Designing a minibinder against phosphohistidine phosphatase SixA

The target is SixA from Alphaproteobacteria, an enzyme that removes phosphate from phosphorylated histidines. The site considered here is formed mostly by loops, with contributions from helices and a strand.

Target sequence: MSRTLILIRHCKSDWTTDAPTDHDRVLNPRGRRDAPRIGAWLAARDLIPDTVLCSDAQRTQETWERIATRLPSQPPVSLSHALYLAEPAAMLHAIRKAAGKTVALVGHCPGILTLAWDLAAMPVADPDFGAYPTGAVTVFDFDDATWGAVEQGEIRAFVTPRSLPDPA

Starting sequence of the 81-residue helical minibinder: SREERLGKILSAVAKKEGLTDIELLDYLMEADEEPYEEYLKKVAESLDPEDEVTVEDIAKLEGVSLEDAIEIMYKYYMENQ

All structures and binding outcomes here come from computation, not measurement. Each round applies one or more swaps to the working design, meaning the best binder so far.

1. Problem: What follows from p.Ile22Val, p.Tyr27Val and p.Glu30Asn, all in binder helix 2? Solution: The variant underperforms in silico, so the start remains the working design. The swaps shrink two hydrophobic side chains and remove a charge, but neither binder can be placed reliably on the target, so contacts cannot explain the result.

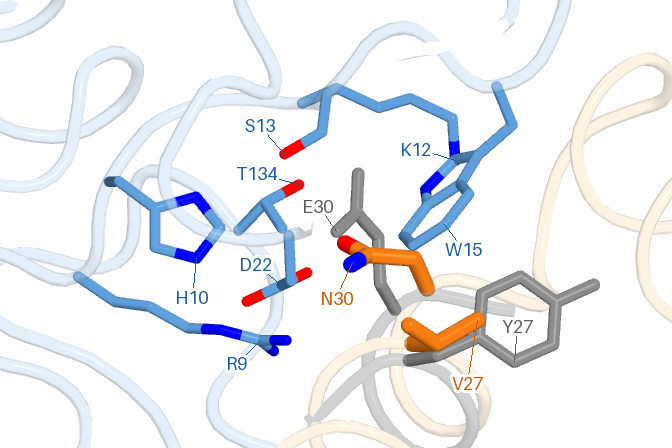
Swaps p.Glu30Asn and p.Tyr27Val are shown with target Lys12, Ser13 and Trp15, with old side chains gray, new ones orange and target residues blue. Each close-up shows one of several predicted models, with close polar atoms joined by dashes; some don't hold up in repeat predictions, and the text doesn't count them.

2. Problem: How does the binder fare with p.Glu23Asp in helix 2, p.Glu34Phe in helix 3 and p.Tyr74Leu in helix 5? Solution: Predicted binding is weaker. An acid shortens, one aromatic ring appears and another disappears, while the binding arrangement stays uncertain.

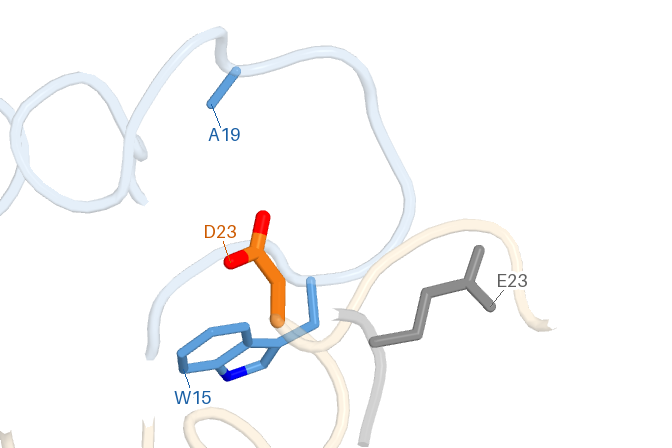
An overlay shows p.Glu23Asp with target Trp15 and Ala19.

3. Problem: What happens when p.Leu19Gln, in a loop, joins the helical swaps p.Glu23Lys and p.Glu34Asp? Solution: The set is predicted to be harmful. It makes a nonpolar position polar, reverses a charge and shortens an acid, with no dependable model to show which change matters.

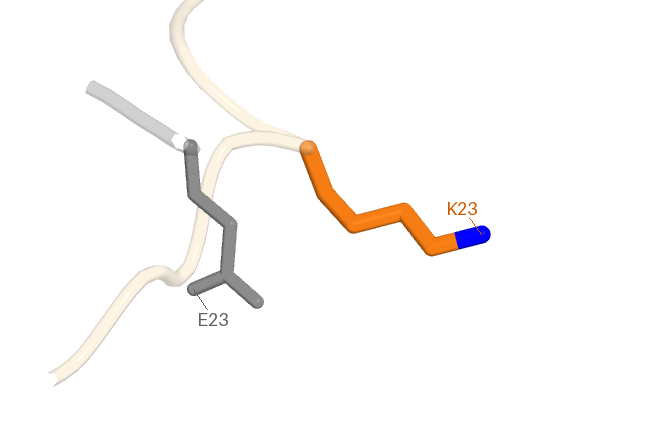
An overlay shows p.Glu23Lys, with no target residue close enough to draw.

4. Problem: What does p.Glu33Leu do alone in helix 3? Solution: It underperforms in silico. Trading this acid for a hydrophobic side chain leaves the binder's placement unresolved and the cause unclear.

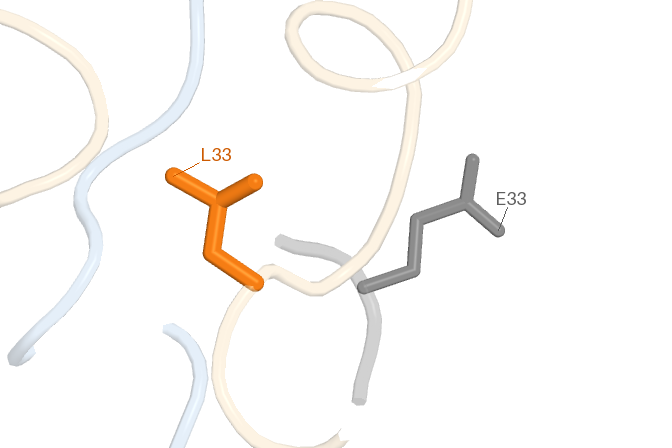
Swap p.Glu33Leu appears in overlay, without nearby target residues.

5. Problem: How do p.Glu23Leu and p.Asp26Ser in helix 2 combine with p.Met78Ile in helix 5? Solution: Together they weaken predicted binding. Helix 2 loses two acids, but there are no trustworthy contacts to interpret.

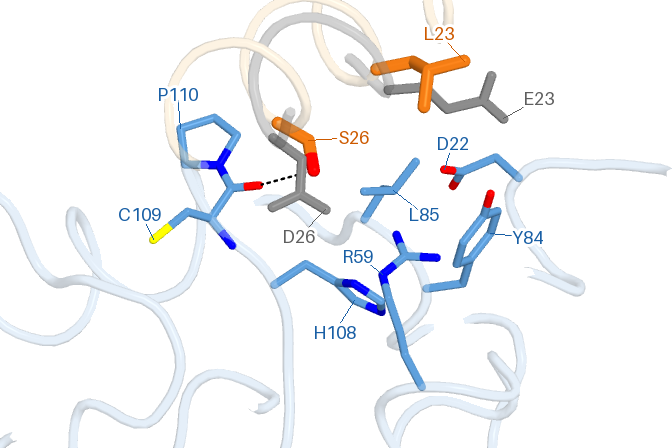
Swaps p.Asp26Ser and p.Glu23Leu appear with target Asp22, Arg59, Tyr84 and Leu85.

6. Problem: What is the effect of p.Ile22Val and p.Glu30Lys in helix 2, plus p.Glu67Ser in helix 5? Solution: The combination is predicted to be harmful. The binder becomes less negative and still lacks a settled position, so the reason remains open.

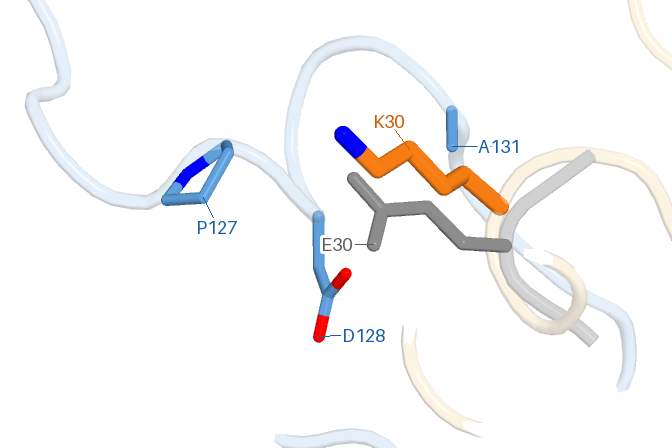
An overlay shows p.Glu30Lys with target Pro127, Asp128 and Ala131.

7. Problem: How does p.Met29Tyr in helix 2 compare with the start? Solution: Predicted binding is weaker, and the start stays in place. A flexible side chain becomes a bulky ring, but the models are too uncertain to say what either touches.

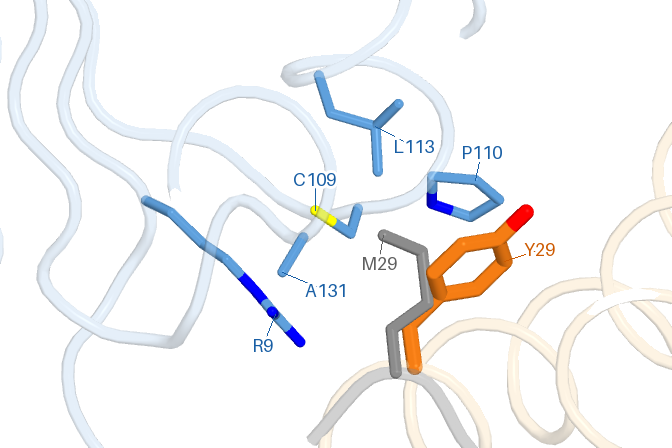
Swap p.Met29Tyr appears with target Arg9, Cys109 and Pro110.

8. Problem: What comes of p.Ala31Phe, in the loop after helix 2? Solution: It outperforms the start by a wide margin in silico and becomes the working design. The binder now adopts a well-defined position, yet its Phe31 makes no consistent target contact, so direct interactions do not explain the gain. The ring may instead steady the binder's own fold.

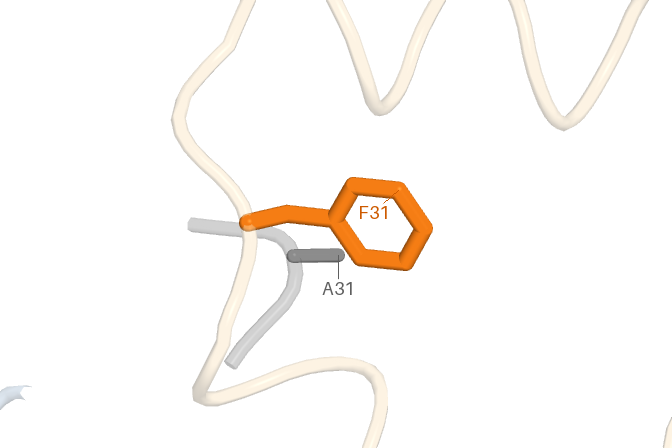
Swap p.Ala31Phe is shown with no target residue within drawing range.

9. Problem: What does p.Asp26Pro do in helix 2? Solution: The modelled interface deteriorates sharply, and the swap is dropped. Binder Asp26 forms salt bridges with target Arg9 and Arg59, hydrogen-bonds to target His10 and the Cys109 backbone, and rests against target Leu85. With proline, reliable placement disappears. Losing a carboxylate suited to this basic pocket is a likely cause, and proline may also distort the helix.

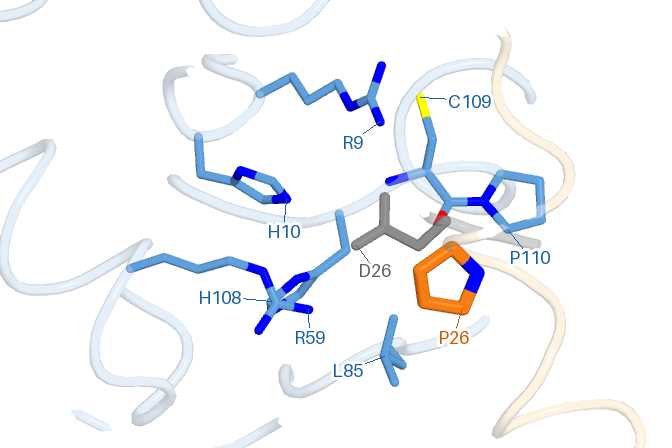
An overlay shows p.Asp26Pro with target Arg9, His10, Arg59 and Cys109.

10. Problem: One helical turn along, how does p.Glu30Val fare? Solution: Predicted binding is much weaker. Binder Glu30 hydrogen-bonds to the side chain and backbone of target Ser13 and lies against target Thr134. Valine's short, nonpolar side chain offers no hydrogen bonds, which may be why the binder loses its defined position.

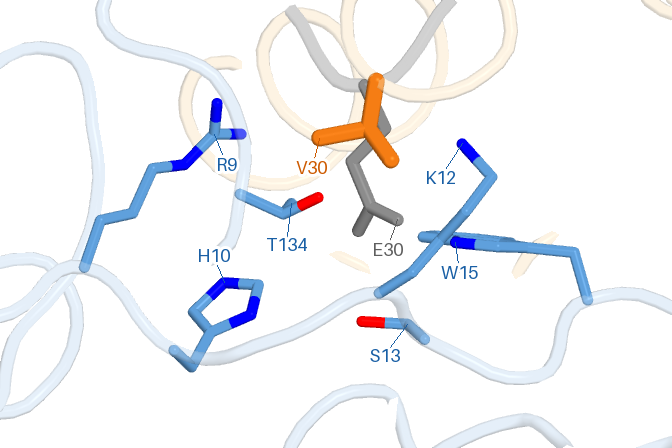
An overlay shows p.Glu30Val with target Lys12, Ser13 and Thr134.

11. Problem: What follows from p.Glu23Asn in helix 2? Solution: It is predicted to be very harmful. Binder Glu23 sits near the similarly charged target Asp22, but it also touches target Leu85 and hydrogen-bonds to target Tyr84. Asparagine removes the charge, yet placement becomes uncertain. Glutamate's reach and hydrogen bond probably outweigh any repulsion.

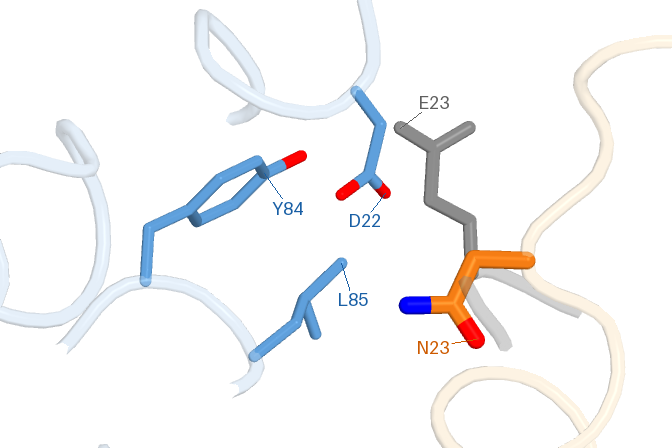
Swap p.Glu23Asn appears with target Asp22, Tyr84 and Leu85.

12. Problem: What happens with p.Arg5Glu in helix 1, p.Tyr27Leu in helix 2 and p.Gln81Arg at the C-terminus? Solution: The modelled interface improves greatly, and all three swaps enter the working design. Binder position 5 has no persistent target contact either way. Binder Leu27 rests on target Trp15, as tyrosine does, while binder Arg81 turns a hydrogen bond with target Glu87 into a salt bridge. Elsewhere, binder Glu30 gains a salt bridge with target Arg25, and binder Phe31 and Glu38 meet target Trp15 as binder Leu19 leaves it. The smaller leucine may allow a closer fit around that ring, but this round cannot credit any single swap.

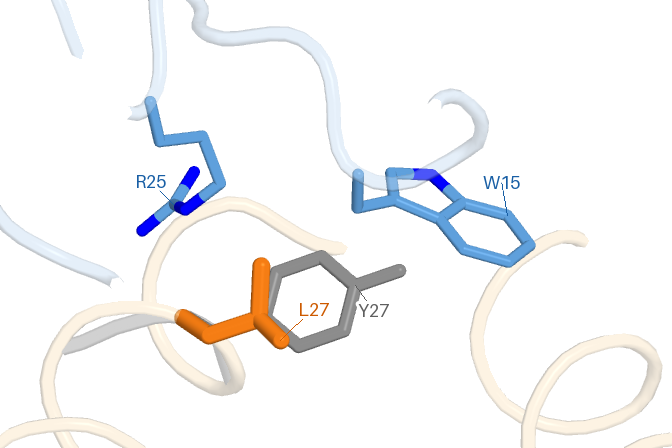
Swap p.Tyr27Leu appears with target Trp15 and Arg25.

13. Problem: How does helix 2 respond to p.Leu27Ala? Solution: The variant underperforms badly in silico. Alanine still touches target Trp15, but binder Glu38 and Tyr39 lose that ring, and binder Glu30 loses its salt bridge with target Arg25. Leucine's bulk seems to support the surrounding contacts, and it is retained.

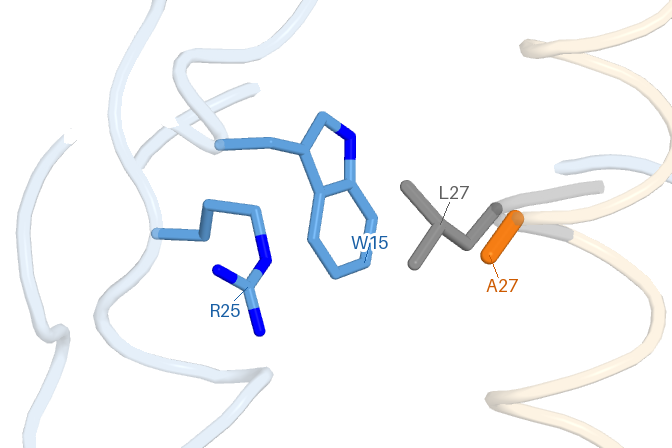
Target Trp15 and Arg25 are drawn beside p.Leu27Ala.

14. Problem: What is the effect of p.Glu30Asp in helix 2? Solution: Predicted binding is weaker. Aspartate keeps the hydrogen bonds to target Ser13, adds one to target Thr134 and forms a salt bridge with target Lys12, while binder Pro35 settles against target Trp15. However, the salt bridge with target Arg25 and the packing against target His10 and Ser13 disappear. Glutamate's extra reach appears to be worth more than the replacements.

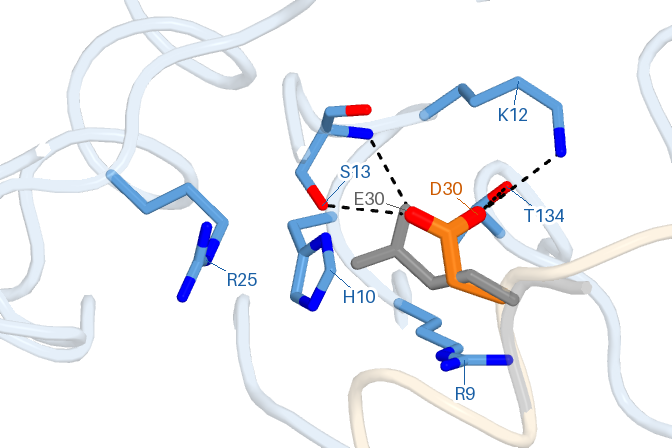
Swap p.Glu30Asp appears with target Lys12, Ser13, Arg25 and Thr134.

15. Problem: How do p.Glu23Gln, p.Leu27Lys and p.Glu30Arg fare together in helix 2? Solution: The modelled interface deteriorates severely. The swaps alter the binder's partners for target Tyr84, Trp15 and Arg25, respectively, and no reliable arrangement remains. New positive charges near target Lys12 and Arg25 plausibly cause repulsion, though the individual effects cannot be separated.

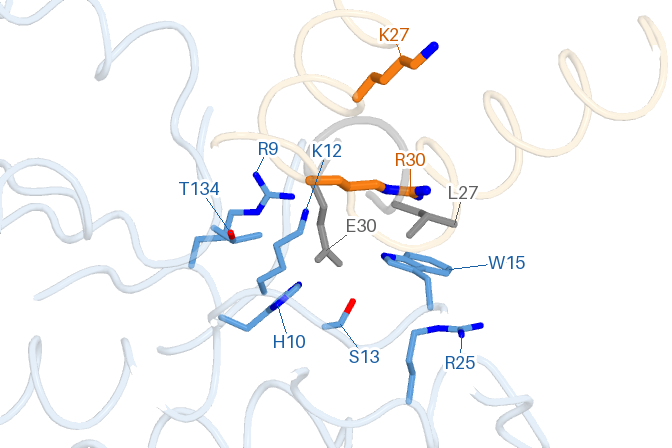
Swaps p.Glu30Arg and p.Leu27Lys appear with target Lys12, Trp15 and Arg25.

16. Problem: What does p.Tyr39Ile do in helix 3? Solution: It is predicted to be harmful, so tyrosine stays. Both side chains touch target Trp15, but with isoleucine, binder Glu30 no longer nestles against target Ser13. The broad aromatic ring may seat this region better than a branched side chain.

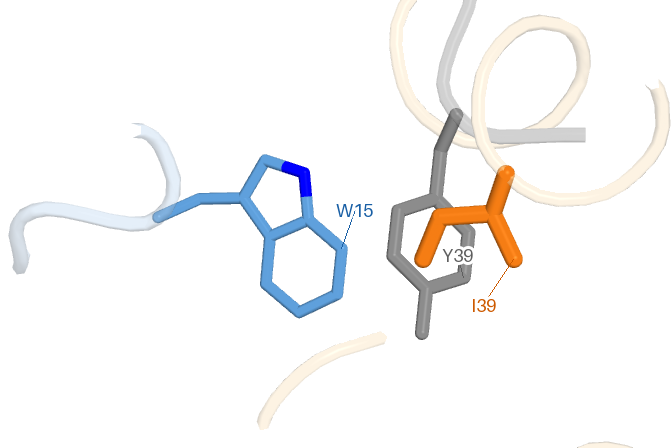
Swap p.Tyr39Ile appears with target Trp15.

17. Problem: What comes of p.Leu27Glu in helix 2, p.Tyr77Lys in helix 5 and the terminal p.Arg81Tyr? Solution: Predicted binding is far weaker. In the working design, binder Leu27 touches target Trp15, while binder Tyr77 and Arg81 engage target Glu87 through a hydrogen bond and a salt bridge. The variant cannot be placed with confidence. Charging a hydrophobic contact and removing the arginine could both contribute.

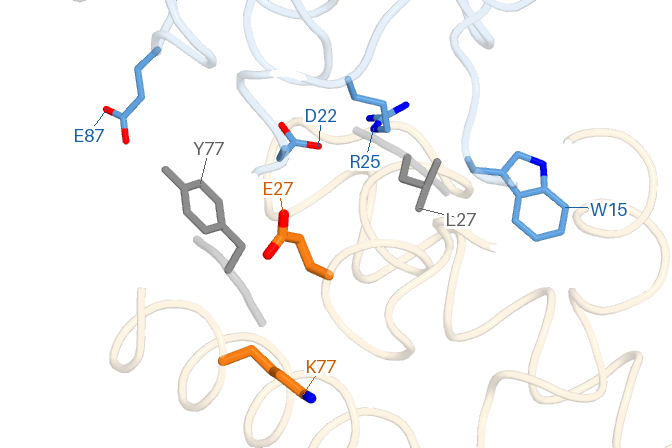
An overlay shows p.Leu27Glu and p.Tyr77Lys with target Trp15, Asp22, Arg25 and Glu87.

18. Problem: How does p.Pro35Glu in helix 3 fare? Solution: It is predicted to be helpful and joins the working design. Proline only grazes target Trp15, whereas glutamate lies against the ring and forms a salt bridge with target Lys12. A nonpolar stem with an acidic tip probably suits these neighbouring groups.

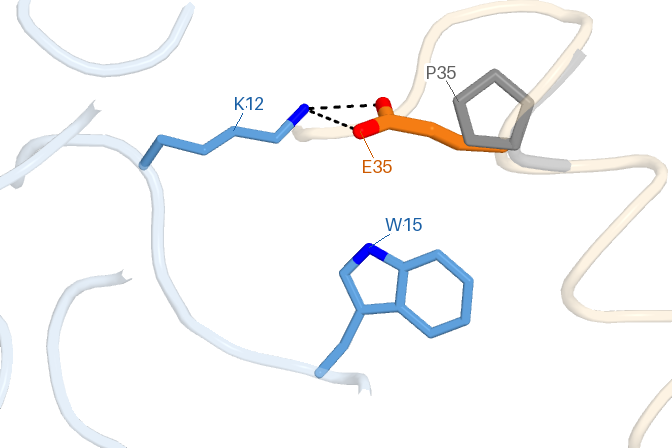
Swap p.Pro35Glu appears with target Lys12 and Trp15.

The best design overall comes from round 18 and far outperforms the start in silico. It carries p.Arg5Glu, p.Tyr27Leu, p.Ala31Phe, p.Pro35Glu and p.Gln81Arg.

Final sequence: SREEELGKILSAVAKKEGLTDIELLDLLMEFDEEEYEEYLKKVAESLDPEDEVTVEDIAKLEGVSLEDAIEIMYKYYMENR

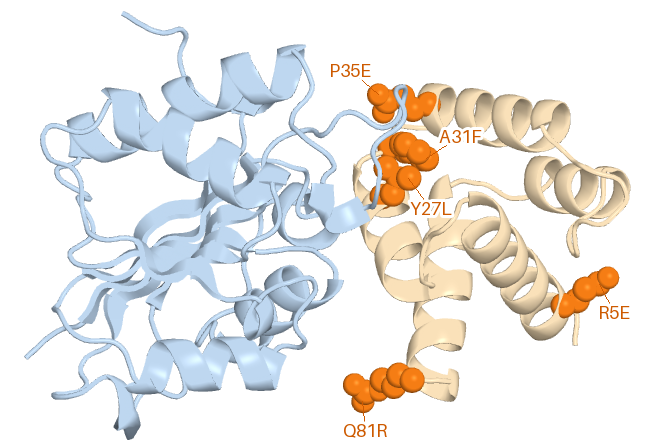
The whole final complex shows the target in pale blue and the binder in pale orange, with side chains that differ from the start as orange spheres.

The predictions favor a binder whose helix 2 presents well-placed acids. Binder Asp26 pairs with target Arg9 and Arg59, binder Glu30 reaches target Ser13 and Arg25, and binder Glu23 bonds to target Tyr84. Length counts as well as charge, since glutamate is preferred to aspartate at position 30. Alongside them, binder Ile22, Leu25, Met29 and Tyr74 provide a hydrophobic surface for target Pro110.

Around target Trp15, the models favor leucine at binder position 27, aromatic rings at 31 and 39, and a glutamate at 35 that also reaches target Lys12. Binder Tyr77 and Arg81 offer target Glu87 a hydrogen bond and a positive charge, although neither is tested alone. The predictions argue against proline at binder position 26, shorter or neutral replacements for the acids at 23 and 30, alanine at 27 and, on the evidence of combined swaps, a charge at 27 or a basic residue at 30.